Side-chain changes in a nanobody against a methyltransferase

The surface that this nanobody covered on its target, a methyltransferase, consisted of an exposed β-strand and the loops around it. Such a strand offers backbone hydrogen bonds to a partner, and here it lay among both hydrophobic and charged side chains.

Target sequence: MIARQISFLEEDIRGSKRTQGGRTSSNLVVSAYVGTNDEVFPKILELHVPERALVADVTYGKGVFWKRVPKGKYNLIASDIASGVDCRNLPYRSESIDCVVLDPPYMEGFYRKSASQKAGSGTYSSFRDHYSNGSEKSQGPKWQAAVLHFYIQAGKEAHRVLKDNGVLIVKCQDAVSANRQHLTHIQIVFEYQKMGFYAKDLFVLVRRNRPAVSRIKKQVHARKNHSYFLVFVRVPANKTLQSMRS

Starting nanobody: QVQLQESGGGLVQPGSSLRLSCAASGFTFKDYFMHWVRQAPGKGPEWVSIILNKGIPANYATSVKGRFSISRDNPSKTLYLQMNSLRPEDSAVYYCARSDFYDFSLSDPEWQFDYRGQGTQVTVSS

Co-folded model of the target and the binder:
């Protein structure tokens, strides 16, 4: 039996409901997808970000999120630490940006108490060098605390540069580290609400491919096969979090 | 029709100042990033500066940082480049250009522009 990847694209909503003054049933955006970032990200933009909005992707990298976004639909400023722009200290005036996109590399083993316990040499080396200020060994918090601390610092800076009602799109994933569960997406939501963000939407992206086979004798945690897009709105100065709607 | 018209170039001595202008028409000026790009004879285009559609200077080329200042006046649809402490190596044709994308990592952002003007000649010579 040949296993076939099945995407959410095969589950068209037939005879589906339409929102008042909204999109056709063929354009319905749902909250869980089996697929890739570049298949989902354009839909999130269409739902939450006005056309021609000023968007700062502060962790652009190779721009893989943007592969399916039509050219000219948004005004895009692309940056990352490799290009000399730290998302924790952005070169933009306060309240000047319509949308910020934040997807830092996941930092498994990024900073440890002991050098003998370093993990992750490949794809994370550039992140360690740039986001540790390139000086040398970590002066920051422990590994998981360092991940959350990074999101907090970047979130504060995103809050500063966003306009009232501006949109923040955050990519993240939960992790197990040293047999301990870290529900990072939940932690981000709590910390960002303290900063003055309203958590407007949550998307789950499930990988098509199965996780690699593990050589453990007894599994004690589910293998992570999904990640999140979190959509936040900057609460206007004349409003409270409790008063936010839509 | 998108039109960009540069003016204000000329022949000046080293250490002098010049102010370039770019008059824009045929599009909603305030909705676009604006750039200055220059090209010396026999060389490829060199990006000089960008200003965002909210009037926030985003960046300058290292060769002009501290000497050049970009600005825009959205009501009059005009882009400016104030050039101070001019050097012979600043001699070039200067173009204004429009974009809706800017990547800080690109060393040659000319490919990001969708329109540019005809240019104005700046010559710095003693």

All structures and outcomes below were computed rather than measured, and real binding may differ. Residues are numbered sequentially along each chain, not by an antibody scheme. Every change was made in the nanobody, and each mutant was compared with the parent, meaning the best design up to that point.

The first mutant was Leu52→Met + Asp103→Ile. Leu52, in CDR2, had rested on target Ile77, and Asp103, in CDR3, on target Ala78. Engineered into the parent, the pair was predicted to loosen binding greatly. The mutant could not be placed reliably on the target, so its contacts offered no explanation, and neither change could be singled out.

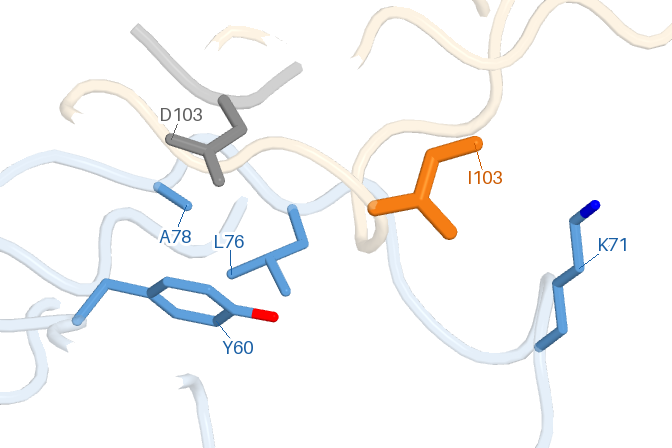
Asp103→Ile overlaid on the parent's pose near target Tyr60, Leu76 and Ala78, with the old side chain gray, the new one orange and target residues blue. These views use one predicted model apiece and draw its polar contacts as dashes; the text goes by what most predictions agree on, which may be fewer bonds.

Phe101→His + Phe104→His altered two CDR3 rings. Phe101 had touched target Tyr60, Leu76 and Ala78, while Phe104 lay against target Ile77, Ser79 and Val85. If these changes were made, binding would probably be severely compromised. No dependable complex emerged. Histidine is smaller and more polar than phenylalanine, and may have suited one or both of these largely hydrophobic sites poorly.

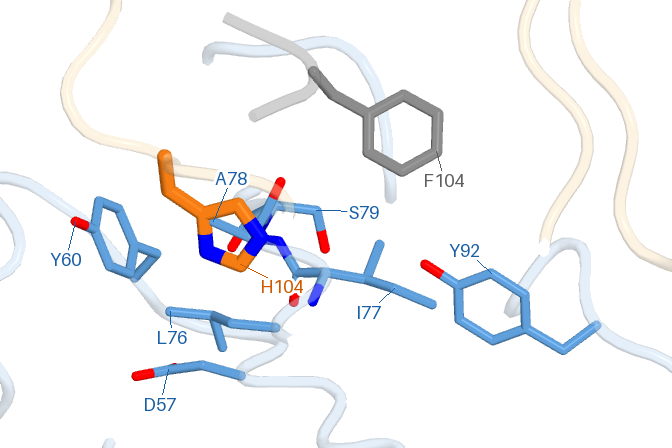
Phe104→His overlaid on the parent's pose, near target Ile77, Ala78, Ser79 and Tyr92.

Asp100→Thr replaced a CDR3 residue that touched target Asn75 and paired its backbone with target Leu76. Calculations indicated that the change favored complex formation, and this mutant became the parent. Threonine kept both contacts and also reached target Gly72. Its β-branched side chain favors an extended backbone, which may have steadied the pairing with the target strand.

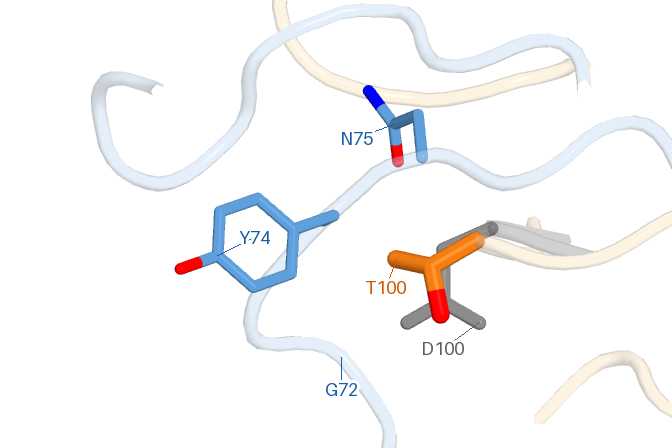
Asp100→Thr beside target Gly72, Tyr74 and Asn75.

Lys54→Asn changed a CDR2 residue that sat close to target Lys163. It was predicted to improve binding and was carried forward. Asparagine formed a hydrogen bond to the backbone of target Ser96. The likely benefit was twofold: repulsion between two positive charges disappeared, and a neutral amide found a partner.

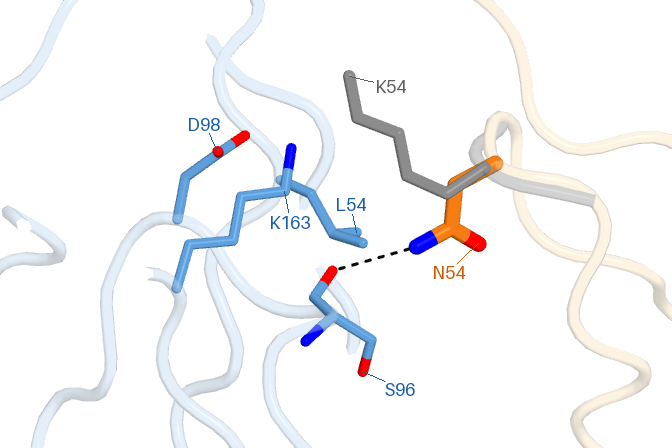
Lys54→Asn with target Ser96, Asp98 and Lys163.

Phe104→His was next made alone, at the ring that covered target Ile77, Ser79 and Val85. The predicted effect on target engagement was a large reduction. Histidine retained the backbone bond to target Ala78 and added a hydrogen bond to target Tyr92, but it lost Ile77, and the nanobody shifted. A new polar bond apparently could not replace the hydrophobic packing.

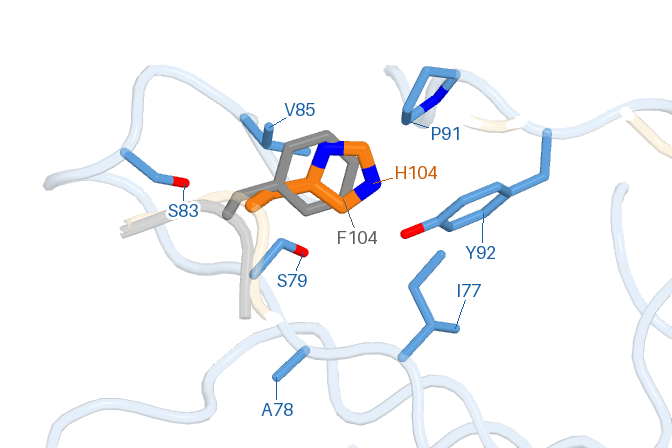
Phe104→His among target Ile77, Ser79, Val85 and Tyr92.

Tyr102→Phe removed the hydroxyl from a CDR3 residue that touched target Ile77 and made backbone hydrogen bonds with target Leu76 and Ala78. The mutant showed poorer predicted binding. Both backbone bonds survived but the Ile77 contact did not, suggesting that the hydroxyl had helped to position the ring.

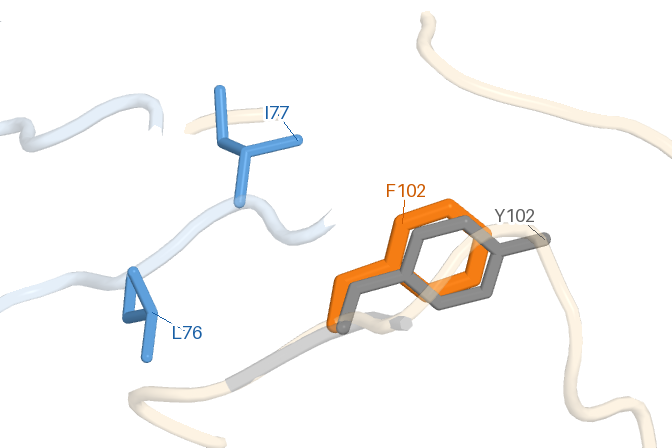
Tyr102→Phe beside target Leu76 and Ile77.

Phe101→Tyr added a hydroxyl to the ring lying against target Tyr60, Leu76 and Ala78. Introduced into the parent, it was predicted to loosen binding. Tyrosine stayed on Leu76 and hydrogen-bonded to Tyr60, but no longer packed against Tyr60 or Ala78. Accommodating the hydroxyl probably drew the ring out of a closer nonpolar fit.

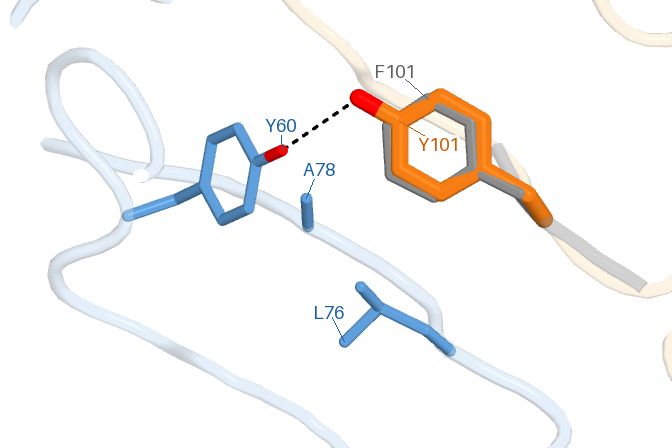
Phe101→Tyr with target Tyr60, Leu76 and Ala78.

Asp31→Thr + Phe104→Ser involved two loops. Asp31, in CDR1, had touched target Arg52 and bonded through its backbone to target Asn75, while Phe104 covered target Ile77, Ser79 and Val85. With both changes, binding would be expected to suffer greatly. The nanobody moved, and although Thr31 gained hydrogen bonds to Arg52, Ser104 kept only its backbone bond to target Ala78. Loss of the ring was a plausible cause, given the result of Phe104→His, but a cost at position 31 could not be excluded.

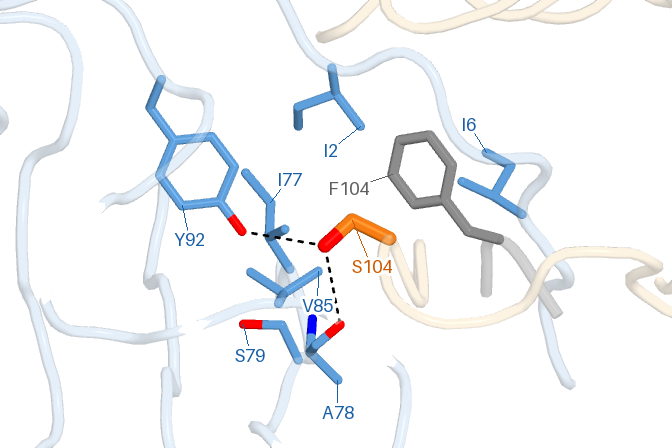
Phe104→Ser near target Ile77, Ser79 and Val85, with the parent overlaid on the mutant's pose.

In Leu52→Ile + Leu106→Ser, the first leucine had touched target Leu54 and Ile77, whereas the second, in CDR3, had no consistent partner on the target. Calculations indicated that the pair was roughly neutral toward complex formation, and the parent was retained. Ile52 lay against target Tyr92 instead, and Ser106 remained unengaged. One hydrophobic contact may simply have stood in for the others.

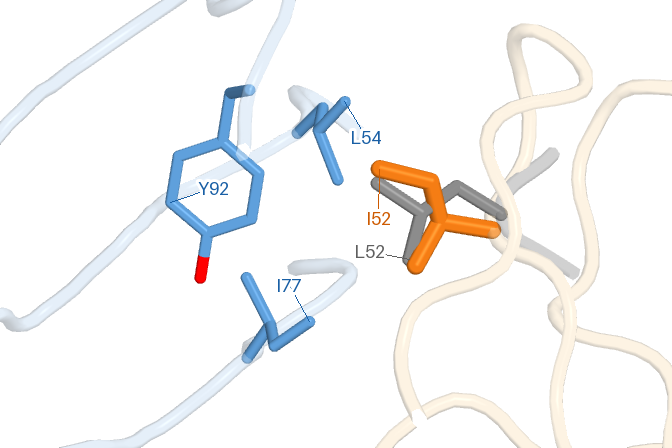
Leu52→Ile with target Leu54, Ile77 and Tyr92.

Asp31→Leu replaced the acidic side chain beside target Arg52. It was predicted to impair binding. Leucine still touched the arginine, and its backbone bonded to both Arg52 and target Asn75, so lost contacts did not explain the result. The likeliest cost was the removal of a negative charge next to a positive one.

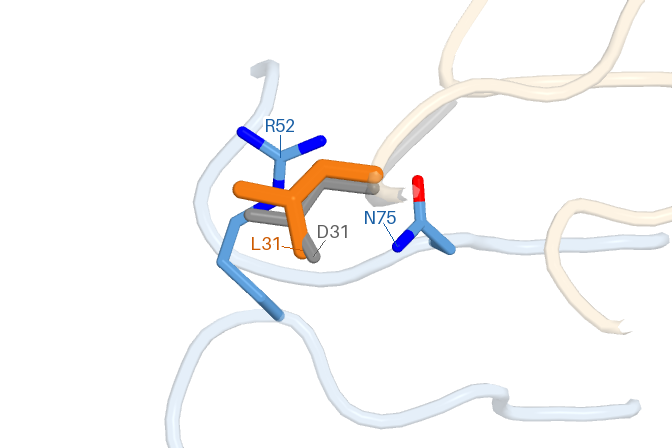
Asp31→Leu beside target Arg52 and Asn75.

Phe33→His altered a CDR1 ring that spanned target Leu54, Asn75, Leu76 and Ile77. Computed target engagement fell far below that of the parent, and no trustworthy binding arrangement was found. This mostly aliphatic patch probably gave a polar ring little in return for shedding its water.

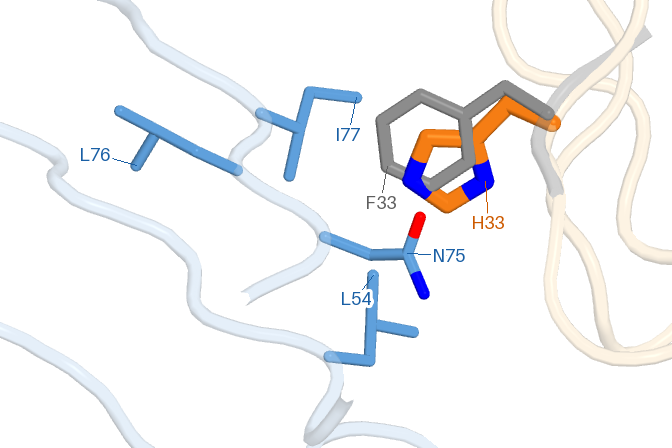
Phe33→His overlaid on the parent's pose, with target Leu54, Asn75, Leu76 and Ile77.

Asp103→Met replaced a residue that, in this parent, touched target Tyr60 and Ala78. The mutant showed much poorer predicted binding. Its position on the target was uncertain, leaving no contacts to interpret. Both mutants with a hydrophobic residue here had fared badly, hinting that the short, charged aspartate supported the shape of CDR3.

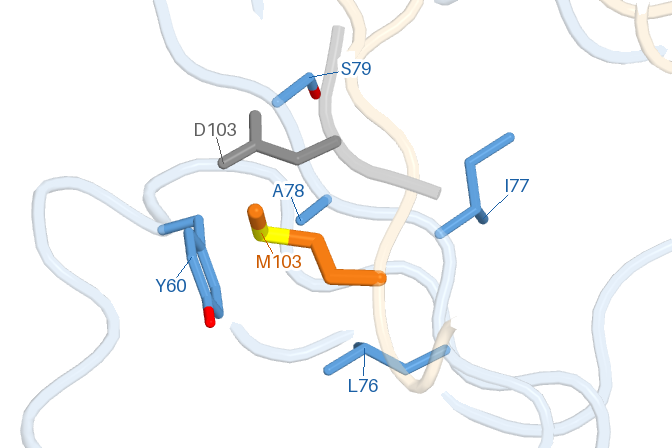
Asp103→Met overlaid on the parent's pose, near target Tyr60, Ala78 and Ser79.

Ile56→Asp + Ser105→Gly changed a CDR2 residue lying against target Arg93 and Ser96, and a CDR3 residue touching Ser83 in a target helix. Built into the parent, the pair was predicted to tighten binding, and both changes were kept. Asp56 formed a salt bridge with Arg93, Gly105 only grazed Ser83, and nanobody Phe104 gained contact with target Tyr92. Charge pairing offered a reasonable explanation, although neither change was tested alone.

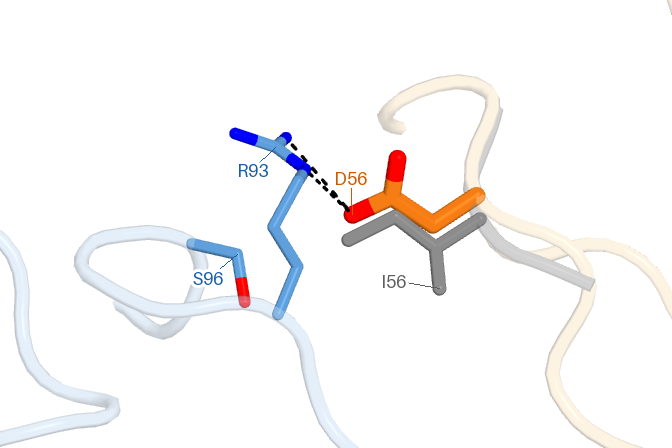
Ile56→Asp with target Arg93 and Ser96.

Thr100→Asn exchanged the residue that touched target Gly72 and paired with the backbone of target Leu76. If this change were made, binding would probably be badly compromised. Asparagine kept those contacts and added target Asn75, but the nanobody shifted and its Asp103 lost target Tyr60. Since both aspartate and asparagine ranked below threonine, β-branching seemed to matter more than the absence of charge.

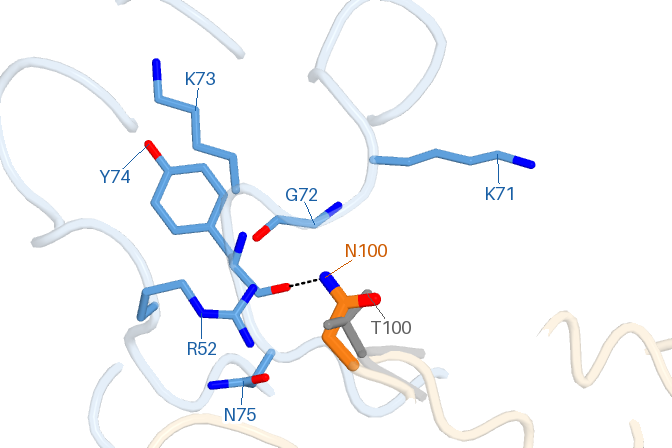
Thr100→Asn near target Gly72, Tyr74 and Asn75.

Gly105→Asn put a side chain where glycine had scarcely reached target Ser83. Calculations indicated little effect on complex formation, so glycine stayed. Asparagine made fuller contact with Ser83, which suggested that touching this serine contributed little.

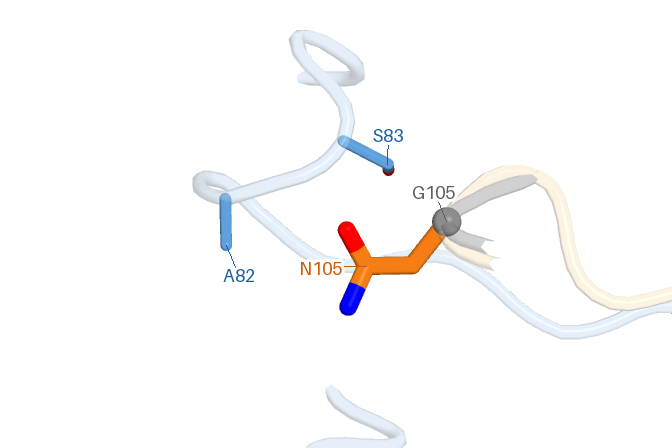
Gly105→Asn beside target Ala82 and Ser83.

Ala58→Leu enlarged a CDR2 side chain in marginal contact with target Ile77. It was predicted to improve binding and was adopted. Leucine settled against target Tyr92, while nanobody Tyr102, Asp103 and Phe104 lost their contacts with target Ile77, Tyr60 and Tyr92, respectively. Covering the tyrosine with a larger aliphatic group apparently outweighed those losses.

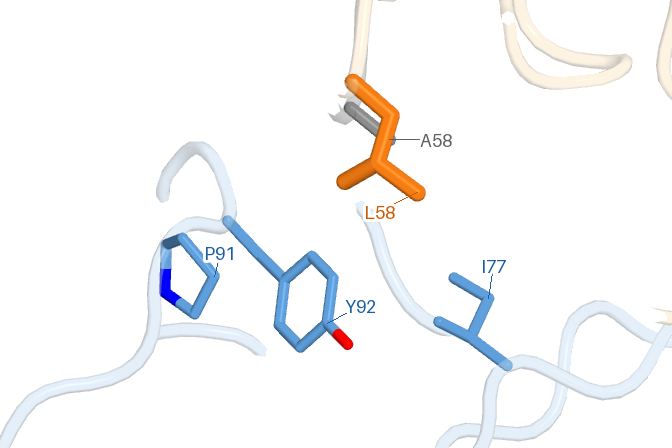
Ala58→Leu with target Ile77, Pro91 and Tyr92.

This mutant was the best of the series. It carried Lys54→Asn + Ile56→Asp + Ala58→Leu + Asp100→Thr + Ser105→Gly, had a confidently modelled interface, and ranked far above the starting nanobody in predicted binding.

Final nanobody: QVQLQESGGGLVQPGSSLRLSCAASGFTFKDYFMHWVRQAPGKGPEWVSIILNNGDPLNYATSVKGRFSISRDNPSKTLYLQMNSLRPEDSAVYYCARSTFYDFGLSDPEWQFDYRGQGTQVTVSS

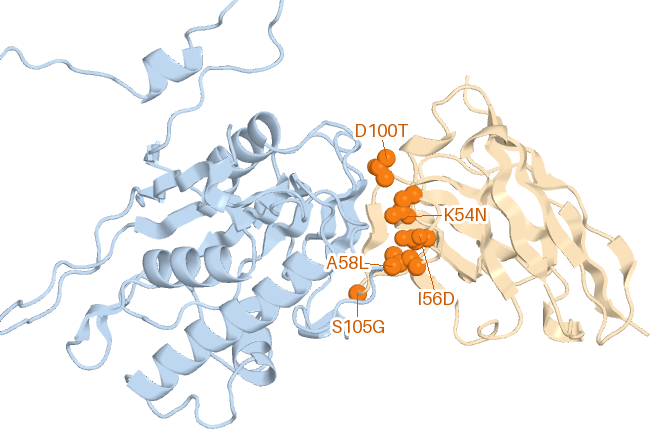
The final complex, with the target pale blue, the nanobody pale orange and side chains that differ from the start shown as orange spheres.

The predictions favored a binder that paired the backbone of positions 100, 102 and 104 with target Leu76 and Ala78, and flanked that pairing with phenylalanines at 33, 101 and 104. Within CDR3 they also preferred threonine at 100, tyrosine at 102 and aspartate at 103. Around this core, they favored aspartates at 31 and 56, which in the final model formed salt bridges with target Arg52 and Arg93, a neutral amide at 54 near target Lys163, and leucine at 58 against target Tyr92. Binder positions 105 and 106 appeared more tolerant, as did 52 when given another branched aliphatic residue. The predictions disfavored hydrophobic replacements at 31 and 103, a positive charge at 54, and more polar substitutes for the three phenylalanines, even where these added a hydrogen bond.